A helical minibinder against a cyclophilin-like domain

The target was a cyclophilin-like domain-containing protein from the FCB group of bacteria, and the sequence used may represent just one domain of it.

Target sequence: MKRFIGILALFFLMGCSSASAPTTEKMETNEIANSNIKVSVGEVSFVAIIENSETGKAFLSKLPLTLDMNELHGNEKYHYGVELPTNAKYFDKVLAGNLMLYGNDCLVLFYGDAGGYSYTPIGKLKDTTGLSKALGSGNVKITFSK

Starting binder sequence: QLEEEILKDIEIFFKEVKRFADKLYNNSGKKNLEELAEETEKFAKEKMAELKEKIMEKLKKAQQQ

Predicted structure:
Amino acid sequence: MKRFIGILALFFLMGCSSASAPTTEKMETNEIANSNIKVSVGEVSFVAIIENSETGKAFLSKLPLTLDMNELHGNEKYHYGVELPTNAKYFDKVLAGNLMLYGNDCLVLFYGDAGGYSYTPIGKLKDTTGLSKALGSGNVKITFSK
Amino acid sequence: QLEEEILKDIEIFFKEVKRFADKLYNNSGKKNLEELAEETEKFAKEKMAELKEKIMEKLKKAQQQ
């Protein structure tokens, strides 16, 4: 008489609970999946909300970053050398506080509105009050941290 | 290595100037082409001065080692 039937009942006791999903989760938990970070310029700081995307996750994994940001057109600061996954989209307009990837390696922080161009979104600042003053008109050092 | 870093700085310079010109053309409905070329030239001169400083700084550091 072979006793191999008893072995089949043993293996299933641990696998059944993998289907226990937290079905009563509020919609708010999905909003919490986005991450907040600190954007520091001298003694001033801002909060950025980073998208829950492959690009956003990759950006978060690189923090903290202190970057010498270059001025462009009086409405953005940029830095080449931040390589991230791309999912570029055309935007008719970008707004002050948008944090974008141009190409696959150029981090862009907008501090004024700009016309249409293609970017991969990374995130945005929650509140842009005082951003233009803090960044100034030239090149500026910016720290991105969790 | 030093040579790769300098070549990267040069590559970035050209990316910067190209992006400036592309954005200026895309958003410059009223400007004539001569004005756009002059603005692009001014920007390129500023970025070239920055490139020169980056290269000189890297060469100085390499010779200190």
């Amino acid at each position: 008489m072979k006793r191999f039937i008893g072995i089949l009942a043993l293996f299933f006791l641990m696998g059944c609970s993998s289907a226990s999903a937290p079905t009563t989760e509020k919609m708010e938990t999905n909003e919490i999946a986005n991450s907040n970070i600190k954007v520091s310029v001298g003694e001033v700081s801002f909060v950025a909300i980073i998208e829950n995307s492959e690009t956003g996750k990759a950006f978060l994994s690189k923090l903290p970053l202190t970057l010498d940001m270059n001025e462009l057109h009086g409405n953005e600061k940029y830095h080449y050398g931040v390589e991230l996954p791309t999912n570029a989209k055309y935007f008719d307009k970008v707004l002050a506080g948008n944090l974008m990837l141009y190409g696959n390696d150029c981090l862009v922080l907008f501090y004024g509105d700009a016309g249409g161009y293609s970017y991969t979104p990374i995130g945005k600042l929650k509140d842009t009050t005082g951003l233009s003053k803090a960044l100034g008109s030239g090149n500026v050092k910016i720290t991105f941290s969790k | 290595q030093l040579e790769e870093e300098i070549l990267k700085d040069i590559e970035i310079f050209f990316k910067e100037v190209k992006r400036f010109a592309d954005k200026l053309y895309n958003n410059s409905g009223k400007k004539n082409l001569e004005e756009l070329a002059e603005e692009t030239e001014k920007f390129a001169k500023e970025k070239m001065a920055e490139l020169k400083e980056k290269i000189m700084e890297k060469l100085k550091k390499a010779q200190q080692q």

The site lay mostly on strands and was rich in tyrosines, including Y78, Y80, Y102, Y117 and Y119. It also offered the nonpolar L72, the acidic E76 and D105, and H73 in a loop. The 65-residue binder met it mainly through its first helix. Every residue numbered 70 or above in this account belongs to the target.

All structures and effects on binding were computed, not measured, and reflect a model's assessment of the predicted interface. Each trial applied mutations chosen by a script to the best design so far, called the reference, and was compared with that design.

Trial 1 made K15R+E16R+R19I in the first helix. Binder K15 had rested on target Y80 and paired with D105, while E16 had packed against Y78 and Y80 and hydrogen-bonded to Y78. R19 had formed a salt bridge with E76, touched Y102 and hydrogen-bonded to Y119. Predicted affinity was far lower, and the binder could not be placed reliably. Reversing the charge at 16 and removing the polar group at 19 were both plausible causes, but the trial did not separate the three mutations.

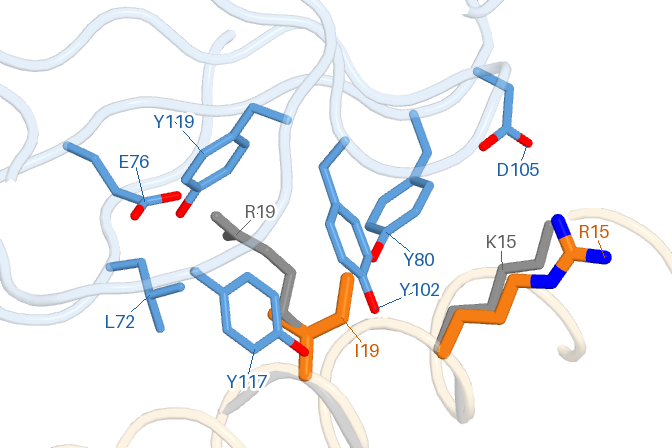
R19I and K15R laid onto the earlier pose near target E76, Y80, D105 and Y119, with old side chains gray, new ones orange and target residues blue. In every panel, a dashed line is a polar contact in that particular model; a bond that most other predictions lack is treated as absent in the text.

Trial 2 made E16F alone, replacing the glutamate that lay against target Y78 and Y80. The mutation was predicted to be severely damaging, and no dependable pose emerged. Phenylalanine can pack with tyrosines, but it cannot take over a carboxylate's hydrogen bond to Y78, and its ring may also have fitted poorly.

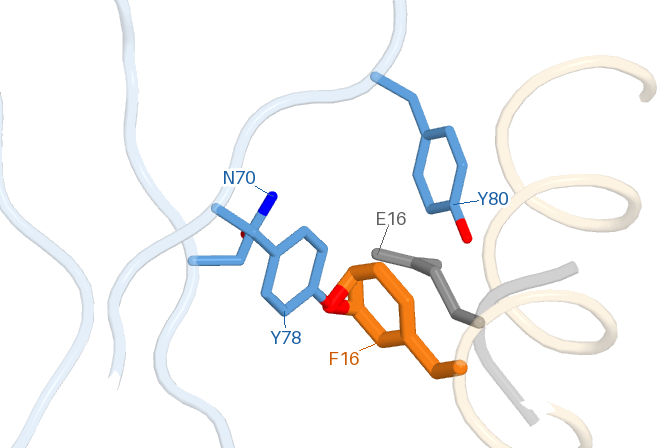
E16F beside target N70, Y78 and Y80.

In trial 3, I12Y put an aromatic ring where the binder's isoleucine had leaned on target Y80. The variant was expected to be a much weaker binder. Its position on the target was uncertain, so the idea that tyrosine was too bulky here remained an inference.

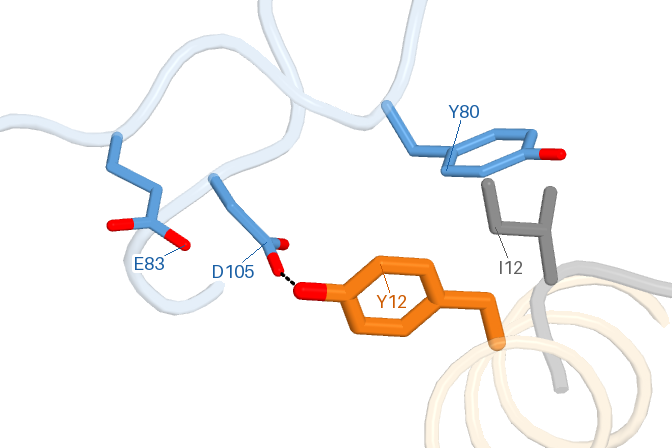
I12Y with target Y80, E83 and D105.

Trial 4 exchanged the same isoleucine, the neighbor of Y80, for a flexible, charged residue through I12K. Predicted affinity was lower. The lysine still lay against Y80, and binder D22 gained contact with Y117. A branched hydrocarbon probably covered the Y80 ring better than lysine did.

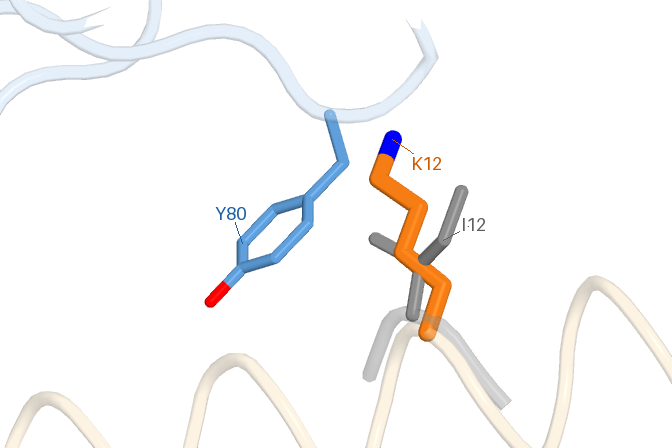
I12K next to target Y80.

Trial 5 introduced N26Q farther along the first helix, where the asparagine only grazed target Y117. The mutation was predicted to be tolerated, with no clear gain, and was not kept. The longer glutamine packed against Y117, but that added contact apparently counted for little.

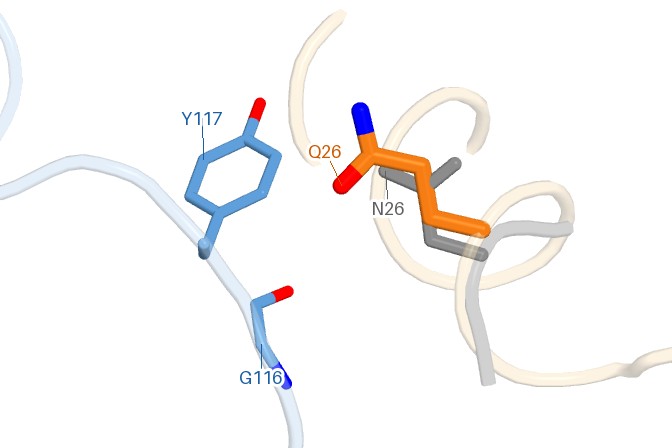
N26Q near target G116 and Y117.

Trial 6 made E50L in the second helix, at a glutamate in marginal contact with target N70 and N139. A weaker binder was expected. The leucine found no steady partner on the target, while binder D22 gained packing and a hydrogen bond with Y117. These contacts did not explain the decline, and the starting design remained the reference.

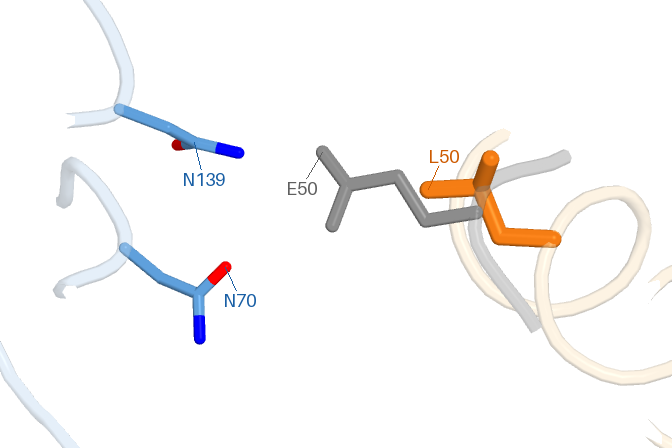
E50L with target N70 and N139.

Trial 7 combined K23L+N27M+E35K. Binder K23 had lain against target L72 and H73, with a salt bridge to E76 and a hydrogen bond to Y119. N27 had brushed G115 and G116, and E35, in the second helix, had made no lasting contact. Predicted affinity was higher, and all three mutations entered the reference. L23 now packed against H73 and Y117, M27 reached H73, and K35 stayed unengaged. Nonpolar packing around H73 may have outweighed the lysine's lost polar bonds, especially as binder R19 still paired with E76, although no single mutation could be credited.

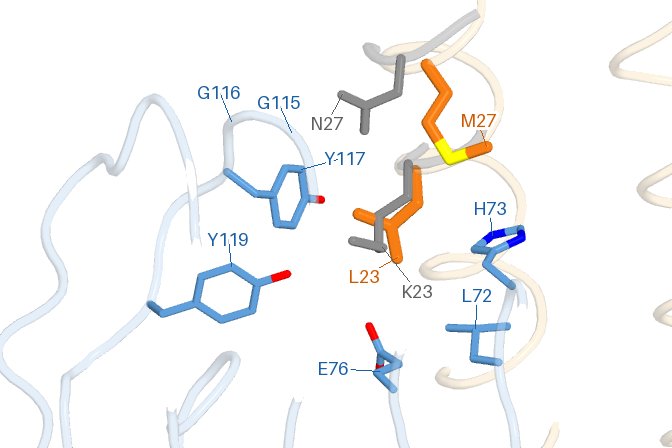
K23L and N27M among target L72, H73, E76, G115, G116, Y117 and Y119.

Trial 8, F20D, put a small acid in place of the binder ring that lay on target L72 and H73. Predicted affinity was about the same, and the reference kept F20. The aspartate hydrogen-bonded to H73, while M27 lost its contact there. Binder K15 gained a backbone hydrogen bond with Y80, and N26 settled against Y117. The new interactions seemed to offset the lost packing.

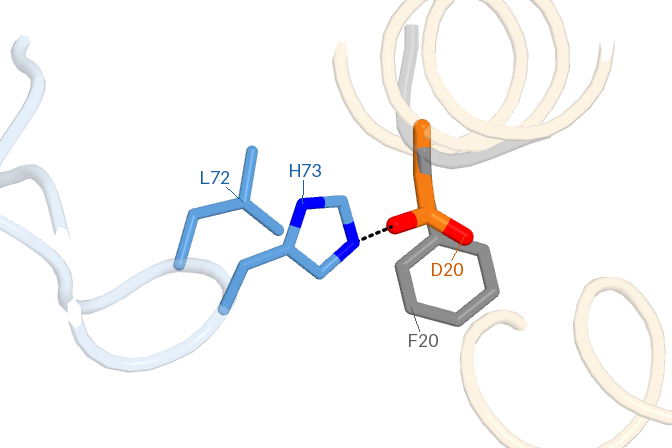
F20D beside target L72 and H73.

Trial 9 used L23F to enlarge the leucine that touched target H73 and Y117. This was predicted to be highly damaging. The binder shifted, with F23 packing on H73 but no longer on Y117, M27 leaving H73, and N26 meeting Y117. The rigid ring probably could not fit the space available to leucine without displacing the helix.

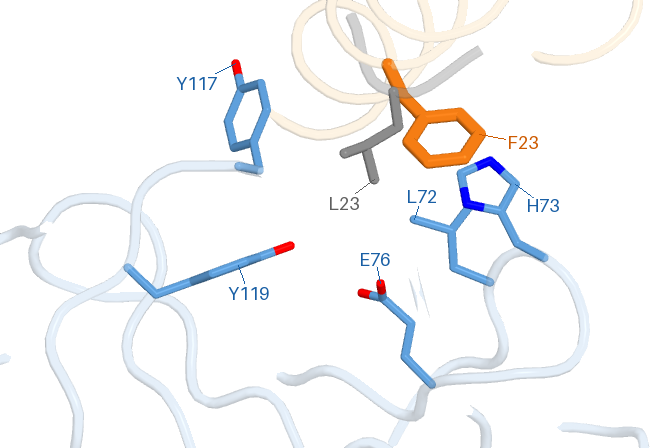
L23F among target L72, H73, E76, Y117 and Y119.

Trial 10 made E16I+D22F+L24Y. In the reference, E16 engaged target Y78 and Y80, D22 packed against and hydrogen-bonded to Y117, and L24 just reached H73. Predicted affinity was far lower, and the model found no convincing arrangement of the complex. Two hydrogen-bonding carboxylates had been removed and bulk had been added, any of which might have contributed.

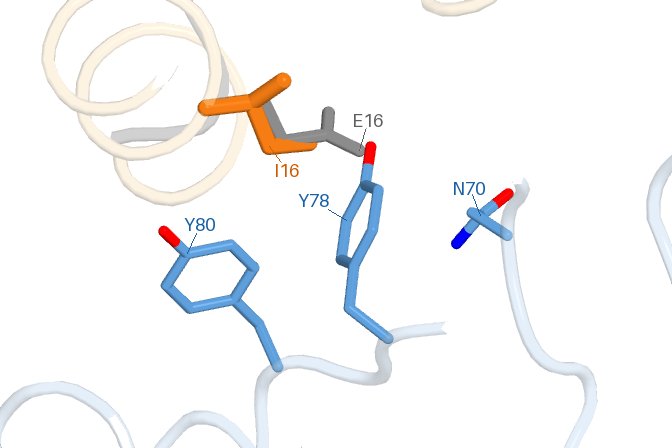
E16I, one of the mutations of trial 10, near target N70, Y78 and Y80.

Trial 11 made E16I by itself, at the glutamate bonded to target Y78 and packed against both Y78 and Y80. The result was expected to be a much weaker binder. Isoleucine preserved the packing on both rings but lacked the hydrogen bond. Together with E16F, this suggested that nonpolar contact could not replace the glutamate's polar interaction.

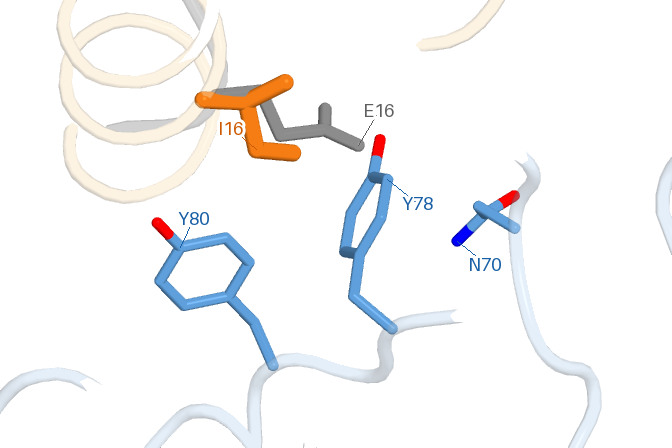
The single mutation E16I with target N70, Y78 and Y80.

Trial 12 made K15R, at the lysine that rested on target Y80 and paired with D105. The mutation was predicted to be advantageous and was carried forward. Arginine retained both interactions, while binder K8 gained a salt bridge to D105 and R19 gained packing on Y117. The flat guanidinium group may suit a site where a carboxylate adjoins an aromatic ring. In trial 1, any benefit of this mutation had been hidden by its companions.

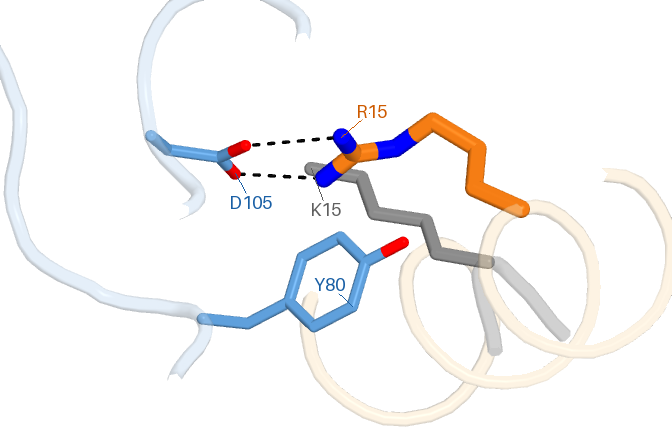
K15R with target Y80 and D105.

Trial 13 introduced S28N at a first-helix position with no persistent target contact. Predicted affinity was essentially unchanged, and the serine stayed. Asparagine found no partner either, as would fit a position outside the interface.

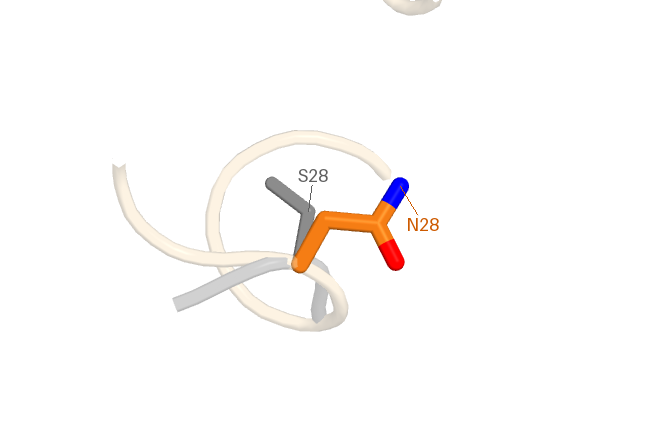
S28N, with no target residue close enough to be drawn.

Trial 14 combined E16T+L23N+L24F. E16 had engaged target Y78 and Y80, L23 had touched H73 and Y117, and L24 by now packed against H73. The combination was predicted to be severely damaging. T16 hydrogen-bonded to Y80 instead of Y78, and N23 only skimmed its surroundings, although F24 stayed on H73 and R19 gained contact with L72. Losing the Y78 bond and the leucine's packing at 23 offered a likely explanation, with the share of each unknown.

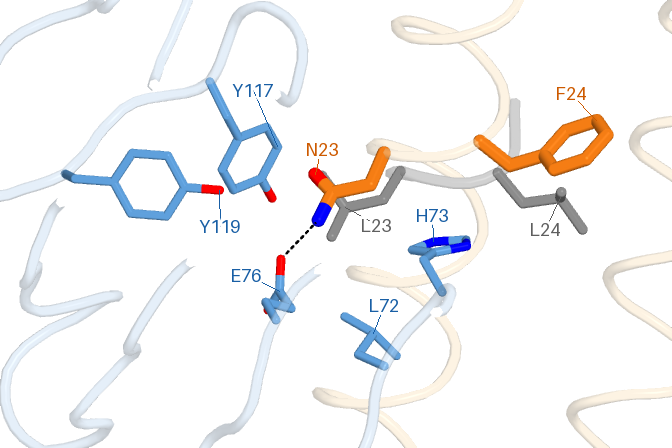
L23N and L24F near target L72, H73, E76, Y117 and Y119.

Trial 15 made K8R+R19I+L23N. K8 had paired with target D105, and L23 had lain against H73 and Y117. R19 had bonded to E76 and Y119 while packing on Y102 and Y117. A far weaker binder was expected, and no pose could be trusted. Isoleucine could reproduce neither polar bond of R19, which made it a suspect here as in trial 1, but in both cases it came with other mutations.

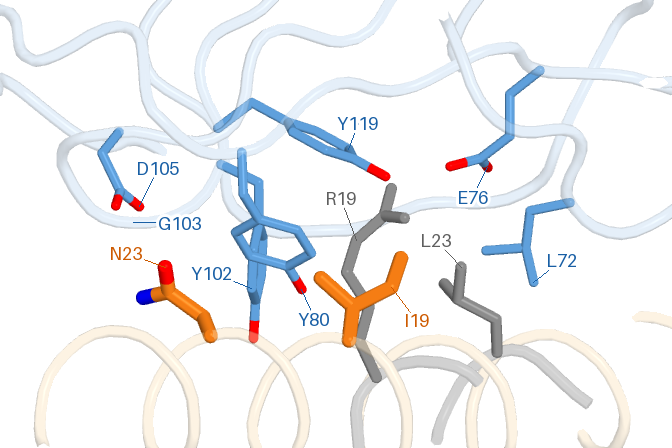
R19I and L23N with target L72, E76, Y80, Y102, D105 and Y119.

Trial 16 introduced F20L+D22P+L23Y. F20 had covered target L72 and H73, with a backbone hydrogen bond to H73, D22 had bonded to Y117, and L23 had touched H73 and Y117. Predicted affinity was much lower. In a shifted pose, L20 kept only L72, and P22 touched Y117 without a hydrogen bond. Y23 packed on L72, H73, N75 and E76 and hydrogen-bonded to the latter two. Binder R15, R19 and E39 gained contacts, but K8 lost D105, R19 lost Y117 and M27 lost H73. Proline may have distorted the helix, and the ring at 23 may have displaced it, as suspected for L23F.

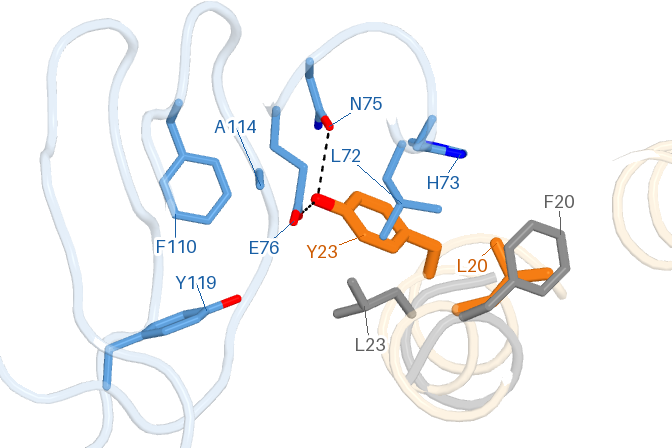
L23Y and F20L among target L72, H73, N75, E76 and Y119.

Trial 17 made N26I, at an asparagine that in this reference hydrogen-bonded to the backbone of target G116. The variant was expected to be a stronger binder and became the reference. Isoleucine gave up that bond and only brushed G115, G116 and Y117, so the contacts did not explain the gain. One possibility was that it supported the helix better than asparagine, though helix-friendly glutamine had brought no gain in the starting design.

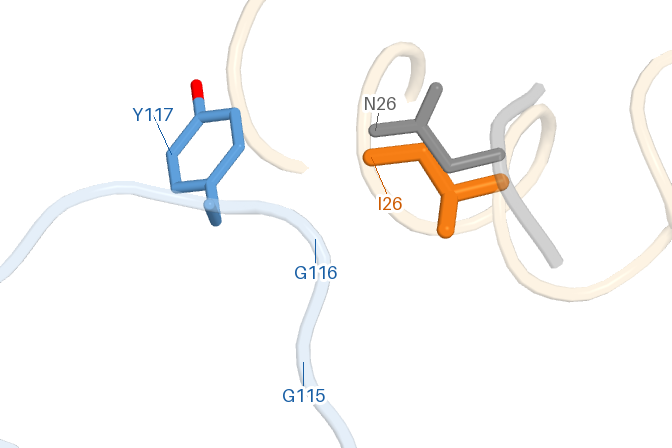
N26I near target G115, G116 and Y117.

Trial 18, L24S, shortened a binder side chain that rested on target H73. The mutation was predicted to be tolerated, without a clear benefit, and was not retained. Serine hydrogen-bonded to H73, while the backbone hydrogen bond between F20 and H73 disappeared. As with F20D, the histidine seemed to accept a polar partner in exchange for a nonpolar one.

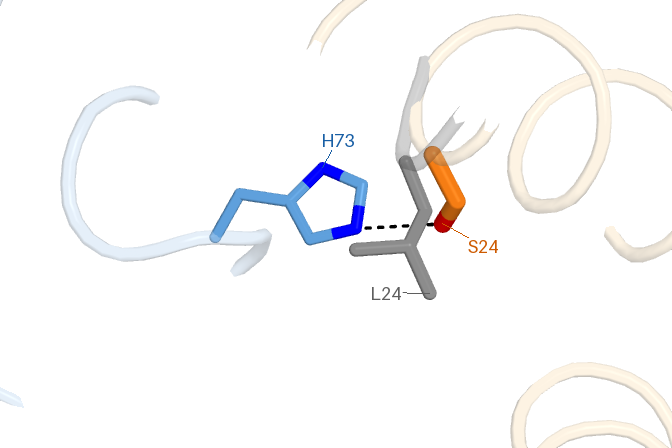
L24S beside target H73.

Trial 19 combined I12L+F20Y+L24M, at residues that touched target Y80, the L72 and H73 pair, and H73, respectively. Predicted affinity was far lower. Each new residue kept its predecessor's contacts, which left the loss unexplained. Small differences in shape may have mattered, but the effect could not be assigned to one position.

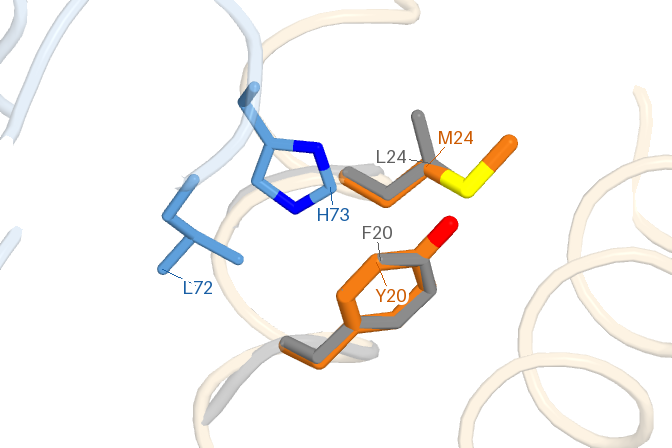
F20Y and L24M with target L72 and H73.

The best design was that of trial 17, carrying K15R+K23L+N26I+N27M+E35K. Its predicted affinity was far higher than that of the starting design, and its interface was modelled with confidence.

Final binder sequence: QLEEEILKDIEIFFREVKRFADLLYIMSGKKNLEKLAEETEKFAKEKMAELKEKIMEKLKKAQQQ

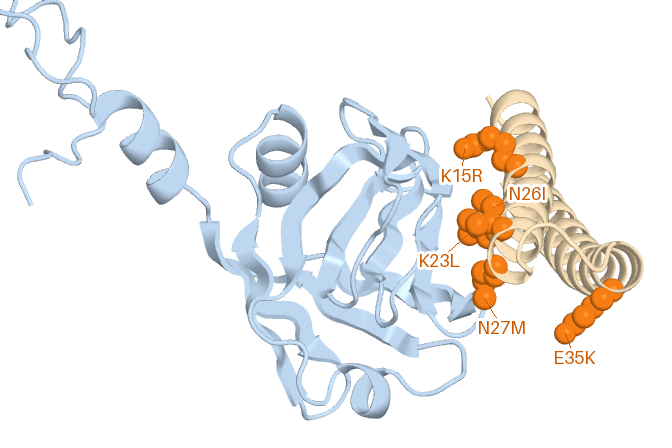
The final complex, with the target pale blue, the binder pale orange and side chains that differ from the start shown as orange spheres.

The predictions favored a helix that combined specific polar bonds with close packing on the target's tyrosines. They preferred isoleucine at binder position 12 against Y80, arginine at 15 against Y80 and D105, and glutamate at 16 for its hydrogen bond to Y78. R19 linked E76 with Y102, Y117 and Y119, and D22 bonded to Y117, although neither binder residue was mutated alone. Around target H73, leucine at 23 and methionine at 27 were favored as part of a joint change, and isoleucine was preferred at 26, on the edge of the interface. Positions 20 and 24 each tolerated a small polar residue able to hydrogen-bond to H73.

The predictions argued against nonpolar replacements for E16, tyrosine or lysine at 12, an aromatic ring at 23 and leucine at 50. On the less direct evidence of combined mutations, they also discouraged removing R19, placing asparagine at 23 or proline at 22, and assuming that several conservative substitutions at the interface would be harmless together.